# Minibinder variants against a bacterial PfpI family intracellular protease

Target protease sequence: MTLTAPRLYSEKPGHRFTLNADFAAVKAENYDALVIPGGRAPEYLRLNEEVIKLVQAFDAARKPIAAVCHGPQLLAAAGILQGRTCSAYPACAPEVRLSGGHYADIGIDQAHVDGNLVTAPAWPAHPQWLAKFAALLAE

Starting minibinder sequence, 66 residues: QEYVDRIRMTYPDPDRGIVTRELEFVLRGLDSPPAPDEERPFLVFMPPPGGDERDTLPFHGTLSPR

Backbone model:
């Protein structure tokens, strides 16, 4: 199995994107699914009401949502984990439970599917996480 | 401005054997919906190249089964 971490390429120098316009202009109806990364980004994203609204719109439409590592912090903040089971970075387990969810204690290289949610604890799970996400997107 | 990134993954598939998939992430302009011929468009949150995680943006991705 070969997995390459996400890479970003800058294609056009000198152009800037405004953060507020980016999220507010995005329509969930134009997309089939949502992917939420790990790292520290979810810590900041969960403070943005437009991001929260987007997460809620994807879930209300029952579209696949993939979240890895700290990504489930955003799911918890969006209030969509009540009664649902998900994985997350282990240190996030209390936050999952406080939001009404059930923390799935699975292997570091495993992913968990609960309806439209596919979640995983860390980067070793990327192969299974992405495979399960692709399977949900194909449905 | 567009940012392009790719994740290449190879895994066993119960129905197809060994499969290679490539996810392509493209940040599109705010007034541009996904192209009609794009297969399974999805939204992904990522920092821009060399960017701070506080600058994470919505990116347009597609699943490319290659």
């Amino acid at each position: 199995m070969t997995l390459t971490a996400p890479r970003l390429y800058s294609e056009k120098p000198g152009h800037r994107f405004t953060l507020n316009a980016d999220f507010a202009a995005v329509k969930a109806e134009n997309y089939d699914a949502l992917v939420i990364p790990g790292g520290r980004a979810p810590e900041y994203l969960r403070l943005n009401e437009e991001v929260i609204k987007l997460v809620q719109a994807f879930d209300a439409a029952r579209k696949p949502i993939a979240a890895v590592c700290h990504g489930p912090q955003l799911l918890a903040a969006a209030g969509i984990l009540q009664g649902r089971t998900c994985s997350a970075y282990p240190a996030c387990a209390p936050e999952v439970r406080l939001s009404g969810g059930h923390y799935a204690d699975i292997g570091i290289d495993q992913a968990h599917v609960d309806g439209n949610l596919v979640t995983a604890p860390a980067w070793p799970a990327h192969p299974q996480w992405l495979a399960k996400f692709a399977a949900l997107l194909a449905e | 401005q567009e940012y392009v990134d790719r994740i290449r993954m190879t895994y066993p598939d119960p129905d197809r054997g060994i499969v290679t998939r490539e996810l392509e992430f493209v940040l599109r302009g705010l007034d541009s919906p996904p192209a009609p011929d794009e297969e399974r468009p999805f939204l992904v949150f990522m920092p821009p190249p060399g960017g701070d995680e506080r600058d994470t943006l919505p990116f347009h991705g597609t699943l490319s089964p290659r």

The site takes in the target's N-terminal residues, the strand from L34 to I36 with its flanking loops, and nearby helices, including the C-terminal one. All structures and outcomes here are computed rather than measured, and real binding may differ. Each candidate is compared with the current lead, initially the starting design, which cannot be placed on the target with confidence.

Candidate 1 changes P to A at position 58, in the binder's fourth strand. Predicted affinity is about the same, and the edit is not kept. Neither version docks reliably, so there are no contacts to compare.

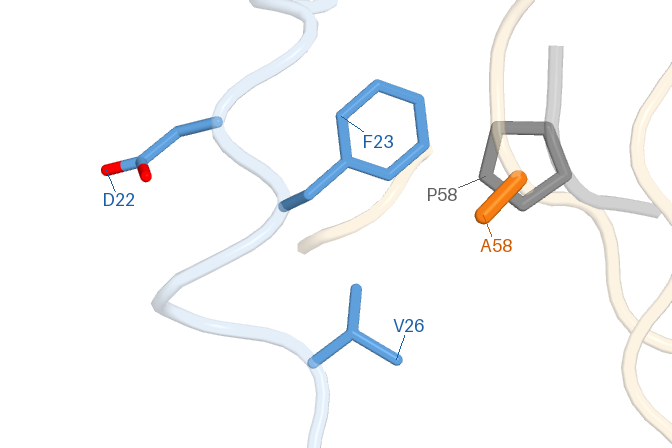
P to A at position 58, with the old side chain in gray, the new one in orange and target D22, F23 and V26 in blue. Each close-up shows one of several predicted models, with close polar atoms joined by dashes; only those that persist from model to model count as bonds in the text.

Candidate 2 changes L to M at position 57, also in the fourth strand. The edit is predicted to be tolerated, and the starting design remains the current lead. The leucine has no reliable placement, while the methionine only grazes target L19, D22 and F23, probably too lightly to matter.

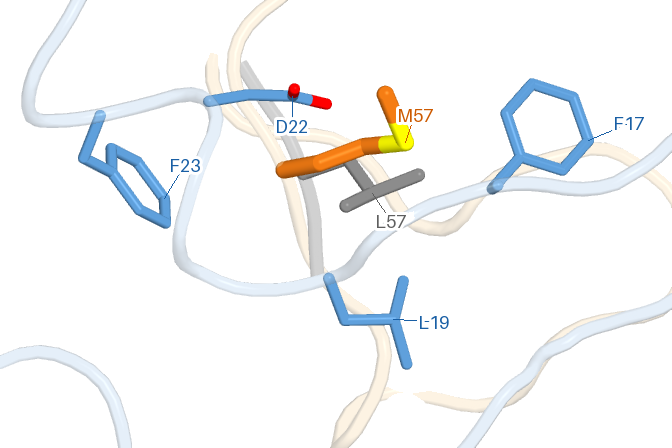
L to M at position 57, with target F17, L19, D22 and F23.

Candidate 3 changes Q to T at position 1, at the start of the first strand. This is expected to make little difference and is set aside. How the binder sits on the target is uncertain with either polar residue.

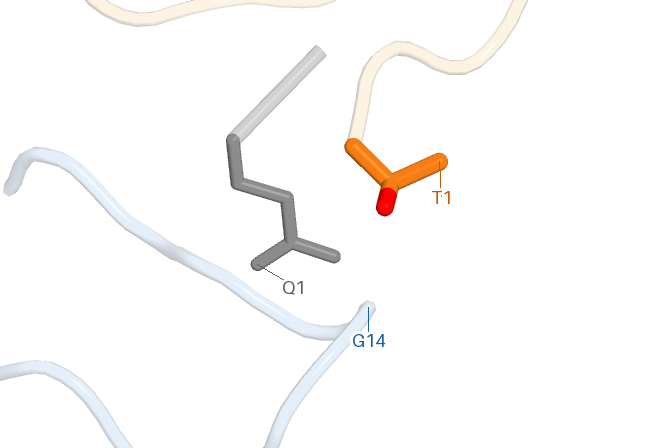
Q to T at position 1, with target G14 and the old binder overlaid on the new pose.

Candidate 4 changes H to E at position 60, in the fourth strand. Predicted affinity is much higher, and this becomes the current lead. The previously uncertain binder now has a defined pose, with E60 resting against target Y31. Glutamate can lay its methylene groups on a tyrosine ring while offering its carboxylate to the hydroxyl, which may suit this spot better than histidine does.

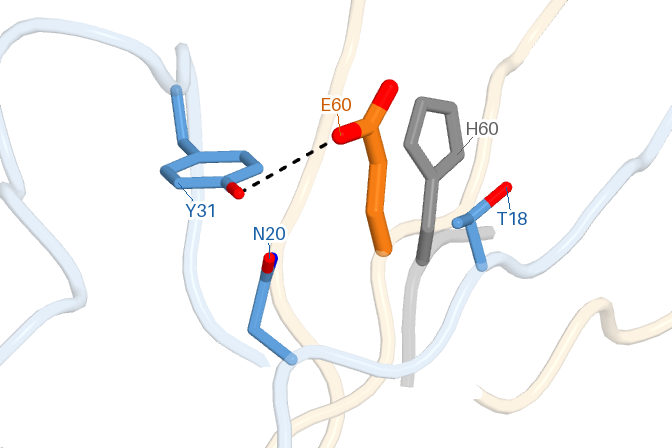
H to E at position 60, with target T18, N20 and Y31.

Candidate 5 changes R to L at position 8, in the first strand. The edit is predicted to be very damaging and is dropped. The arginine has no consistent target partner, yet with leucine the binder can no longer be placed confidently. The contacts do not explain this, though an effect on the binder's own fold is possible.

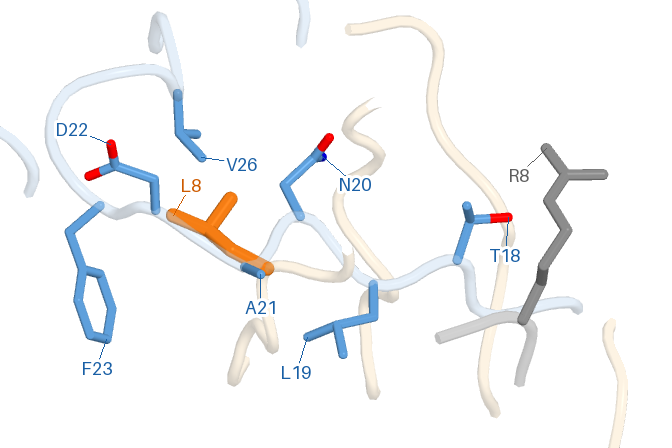
R to L at position 8, overlaid on the earlier pose, with target T18 through F23 and V26.

Candidate 6 changes D to T at position 5, in the first strand. It is expected to help greatly and is carried forward. Neither residue holds a contact with the target, but the pose shifts. Binder F25, P36 and P41 now meet target L3, L137 and D32 respectively, while binder P34 leaves target A135 and binder F42 leaves target L137. Threonine favors strands more than aspartate does, so the benefit may come through the binder's sheet.

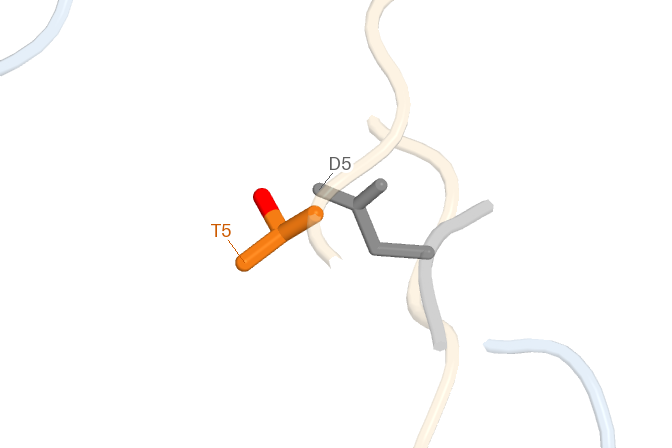
D to T at position 5, with no target residue near enough to draw.

Candidate 7 changes F to W at position 59, in the fourth strand. Predicted affinity is much lower, so the phenylalanine stays. Neither ring engages the target steadily, but the binder moves, separating its F25 from target L3 and its P36 from target L137. The larger indole may disturb packing within the binder.

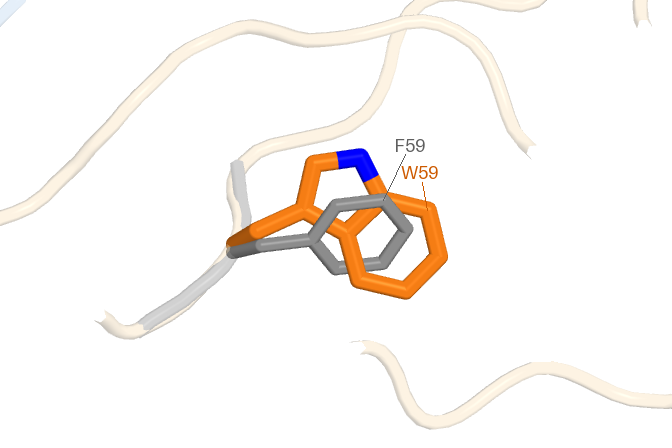
F to W at position 59, with no target residue near enough to draw.

Candidate 8 changes P to L at position 34, in the loop between the second and third strands. The edit is predicted to be advantageous and joins the current lead. Proline only brushes target A134, A135 and A138, whereas leucine settles against A138, plausibly because it reaches farther toward this alanine-rich helix face. Binder F42 also regains target L137, while binder P36 loses target L137 and A138.

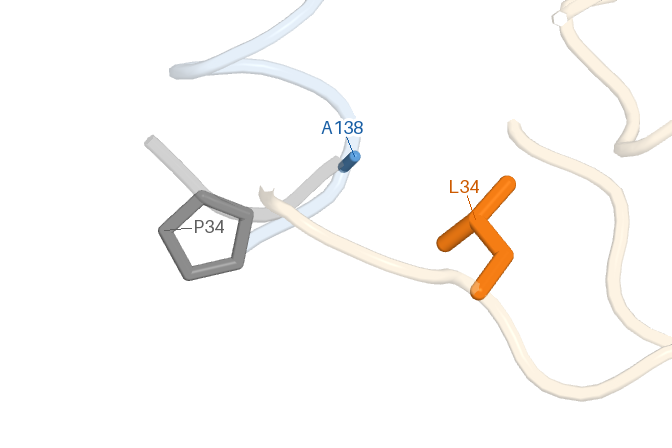
P to L at position 34, with target A138.

Candidate 9 changes T to Y at position 56, in the loop before the fourth strand. This is expected to hurt badly and is not kept. Threonine fits against target A41 and L45. Tyrosine keeps both, adds target P42 and hydrogen bonds to the backbone of target G38. However, binder E53 loses its hydrogen bonds to the backbone of target R40 and A41, and binder V44 replaces F45 against target P37. The bulky ring seems to gain its contacts at the expense of more valuable ones.

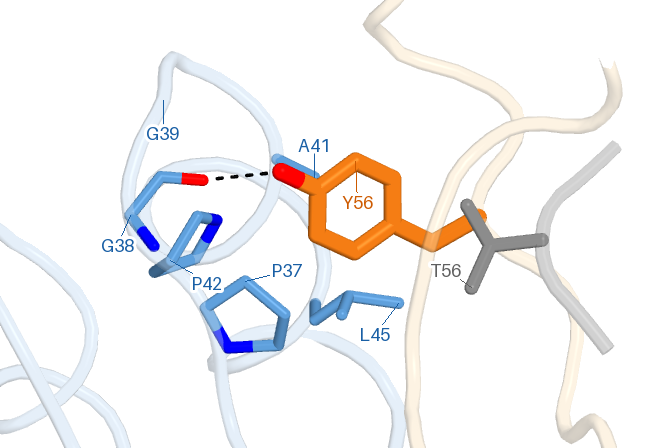
T to Y at position 56, with target P37, G38, G39, A41, P42 and L45.

Candidate 10 changes Y to L at position 3, in the first strand. Predicted affinity hardly moves, and the current lead stands. Tyrosine lies against target A138, while leucine finds no lasting partner. Binder L63 picks up that alanine, which may offset the loss.

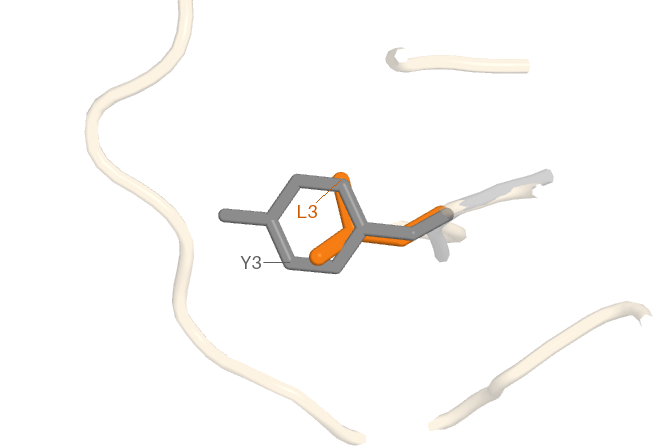
Y to L at position 3, with no target residue near enough to draw.

Candidate 11 changes F to H at position 25, in the second strand. The edit is predicted to be tolerated but is not adopted. Both rings only skim target L130, so a more polar one probably costs little. The pose shifts and binder L63 reaches target A138, with no clear net benefit.

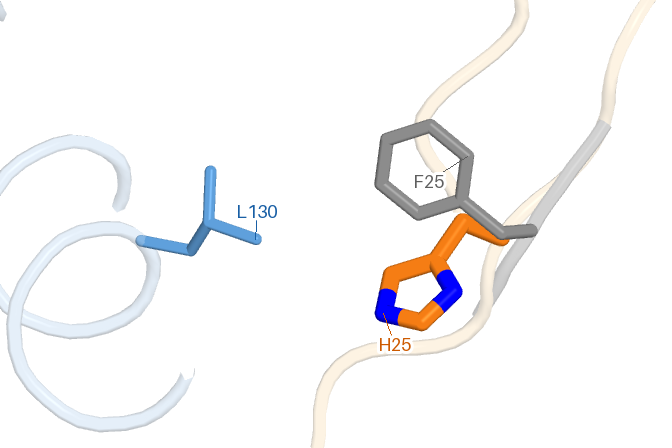
F to H at position 25, with target L130.

Candidate 12 changes L to K at position 63, in the fourth strand. Predicted affinity is far lower, and the leucine is retained. Leucine covers target A134 and L137, whereas lysine scarcely reaches L137. As the binder shifts, its F42 loses target F133 and L137, and its F45 loses target P37. A charged side chain appears ill suited to this nonpolar patch.

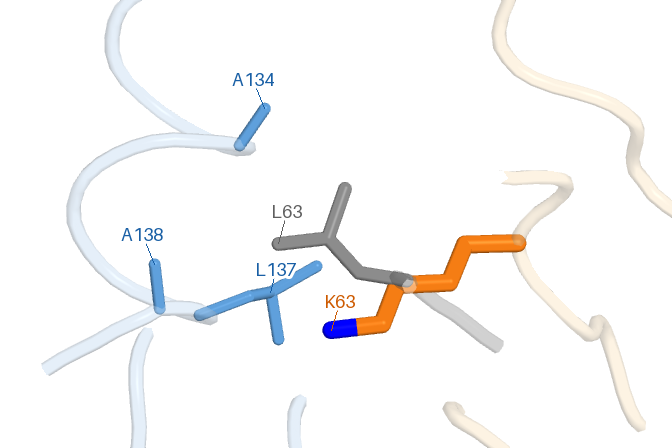
L to K at position 63, with target A134, L137 and A138.

Candidate 13 changes R to N at position 40, in the binder's third strand. The edit is predicted to be severely damaging and is discarded. Arginine lies along target L137 and hydrogen bonds to its backbone, but with asparagine the whole pose becomes uncertain. The shorter side chain probably cannot reach the end of this helix, where exposed carbonyls suit a positively charged donor.

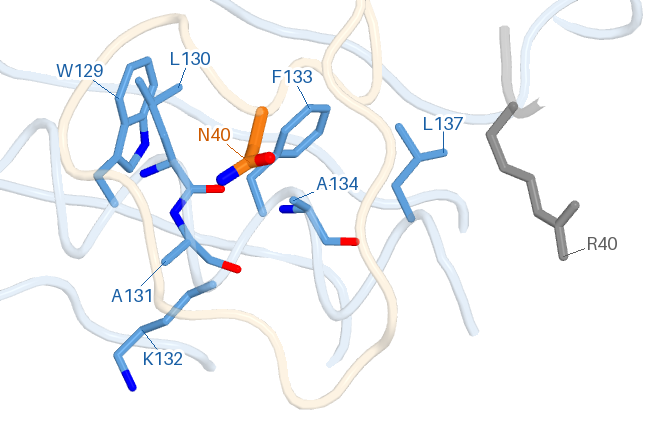
R to N at position 40, overlaid on the earlier pose, with target W129 through A134 and L137.

Candidate 14 changes S to L at position 32, in the loop after the second strand. Predicted affinity is higher, making this the current lead. Serine has no stable contact, while leucine spreads over target A134, A135 and A138, likely burying more of the nonpolar helix face. Binder R40 also gains a hydrogen bond to the backbone of target A138, although binder R54 loses one to target Y44.

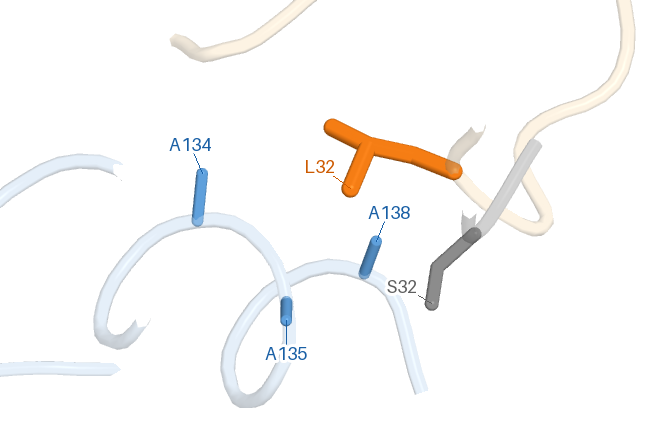
S to L at position 32, with target A134, A135 and A138.

Candidate 15 changes P to N at position 41, in the third strand. It is expected neither to help nor to hurt, so the proline stays. Proline sits against target Y31 and D32 and shares a backbone hydrogen bond with D32. Asparagine keeps that bond and the Y31 contact, adding hydrogen bonds to target N30 and D32. Binder E53 gains target G39, but binder F42 loses target L137 and binder E60 loses its hydrogen bond to target Y31. The gains and losses may cancel.

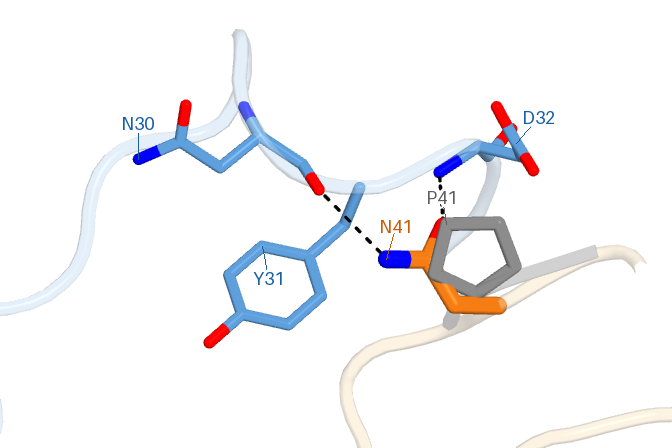
P to N at position 41, with target N30, Y31 and D32.

Candidate 16 changes F to M at position 25, in the second strand. Predicted affinity is essentially unchanged, and the edit is left out. In the current lead the phenylalanine rests on target P6, while methionine contacts target L3 and L130. Together with the histidine result, this suggests a permissive position.

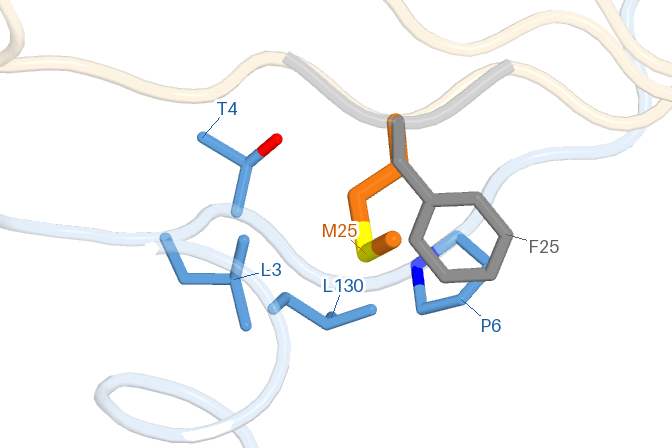
F to M at position 25, with target L3, T4, P6 and L130.

Candidate 17 changes L to R at position 23, in the second strand. The edit is predicted to be tolerated, without replacing the current lead. Leucine touches target L8, whereas arginine has no regular partner. The pose shifts and binder E60 loses its hydrogen bond to target Y31, so neither interaction seems essential.

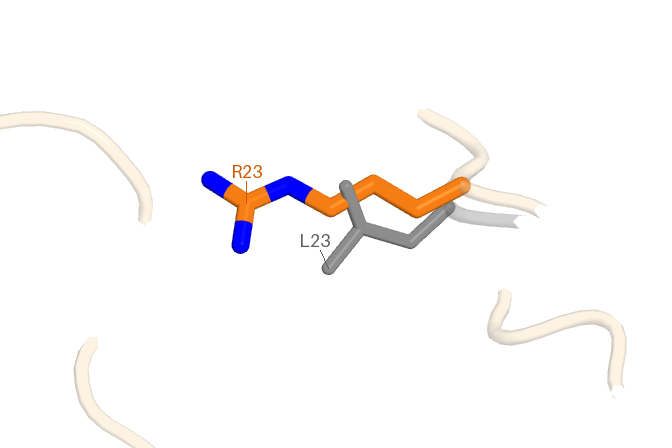
L to R at position 23, with no target residue near enough to draw.

Candidate 18 changes E to D at position 53, in the loop before the fourth strand. Predicted affinity is similar, and the glutamate remains. Both acids lie against target R40 and A41 and hydrogen bond to their backbone, and aspartate also touches target Y44. The carboxylate apparently serves at either length.

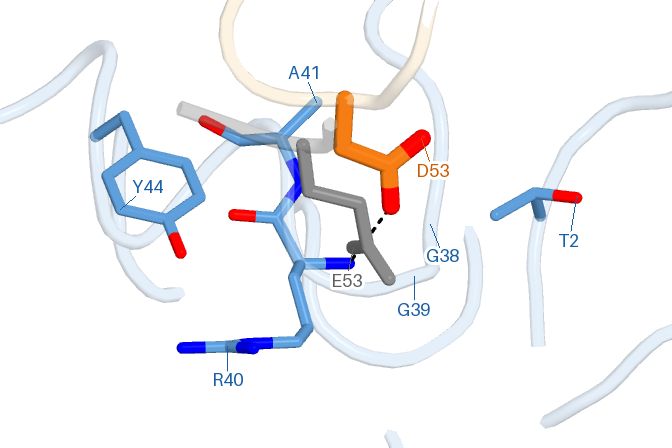
E to D at position 53, with target T2, G38, G39, R40, A41 and Y44.

The best design overall is candidate 14, which carries D to T at position 5, S to L at position 32, P to L at position 34 and H to E at position 60. Its predicted affinity is much higher than that of the starting design, and its interface is modelled with confidence.

Final sequence: QEYVTRIRMTYPDPDRGIVTRELEFVLRGLDLPLAPDEERPFLVFMPPPGGDERDTLPFEGTLSPR

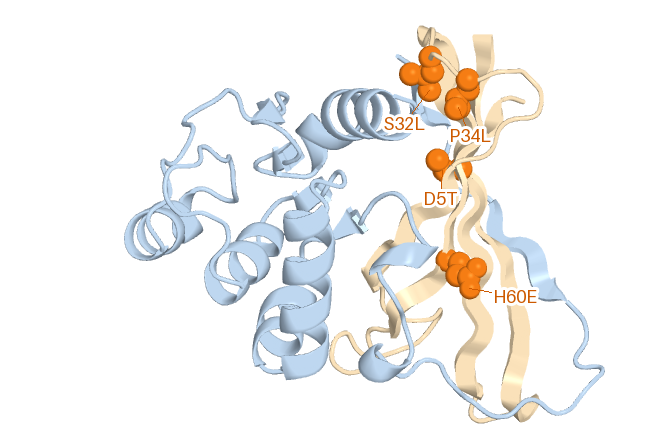
The whole final complex, with the target in pale blue, the binder in pale orange and side chains that differ from the start as orange spheres.

Against this target, the predictions favor a binder whose third strand pairs with the backbone of target D32, A33 and V35. Hydrophobic binder residues F42, L43, V44 and F45 form the core of that interface, although no candidate tests them directly. The binder's second strand adds hydrogen bonds to target T2, T4 and S10, and accepts the edits tried at positions 23 and 25.

Around this core, the predictions favor leucines at binder positions 32, 34 and 63 against the target's C-terminal helix, and arginine at position 40 to reach the backbone at its end. They also favor glutamate at position 60 beside target Y31, either acid at position 53, and a compact threonine at position 56. Away from the contact surface, they prefer binder T5, R8 and F59 to the alternatives tried. The edits to avoid are lysine at position 63, asparagine at 40, tyrosine at 56, leucine at 8 and tryptophan at 59.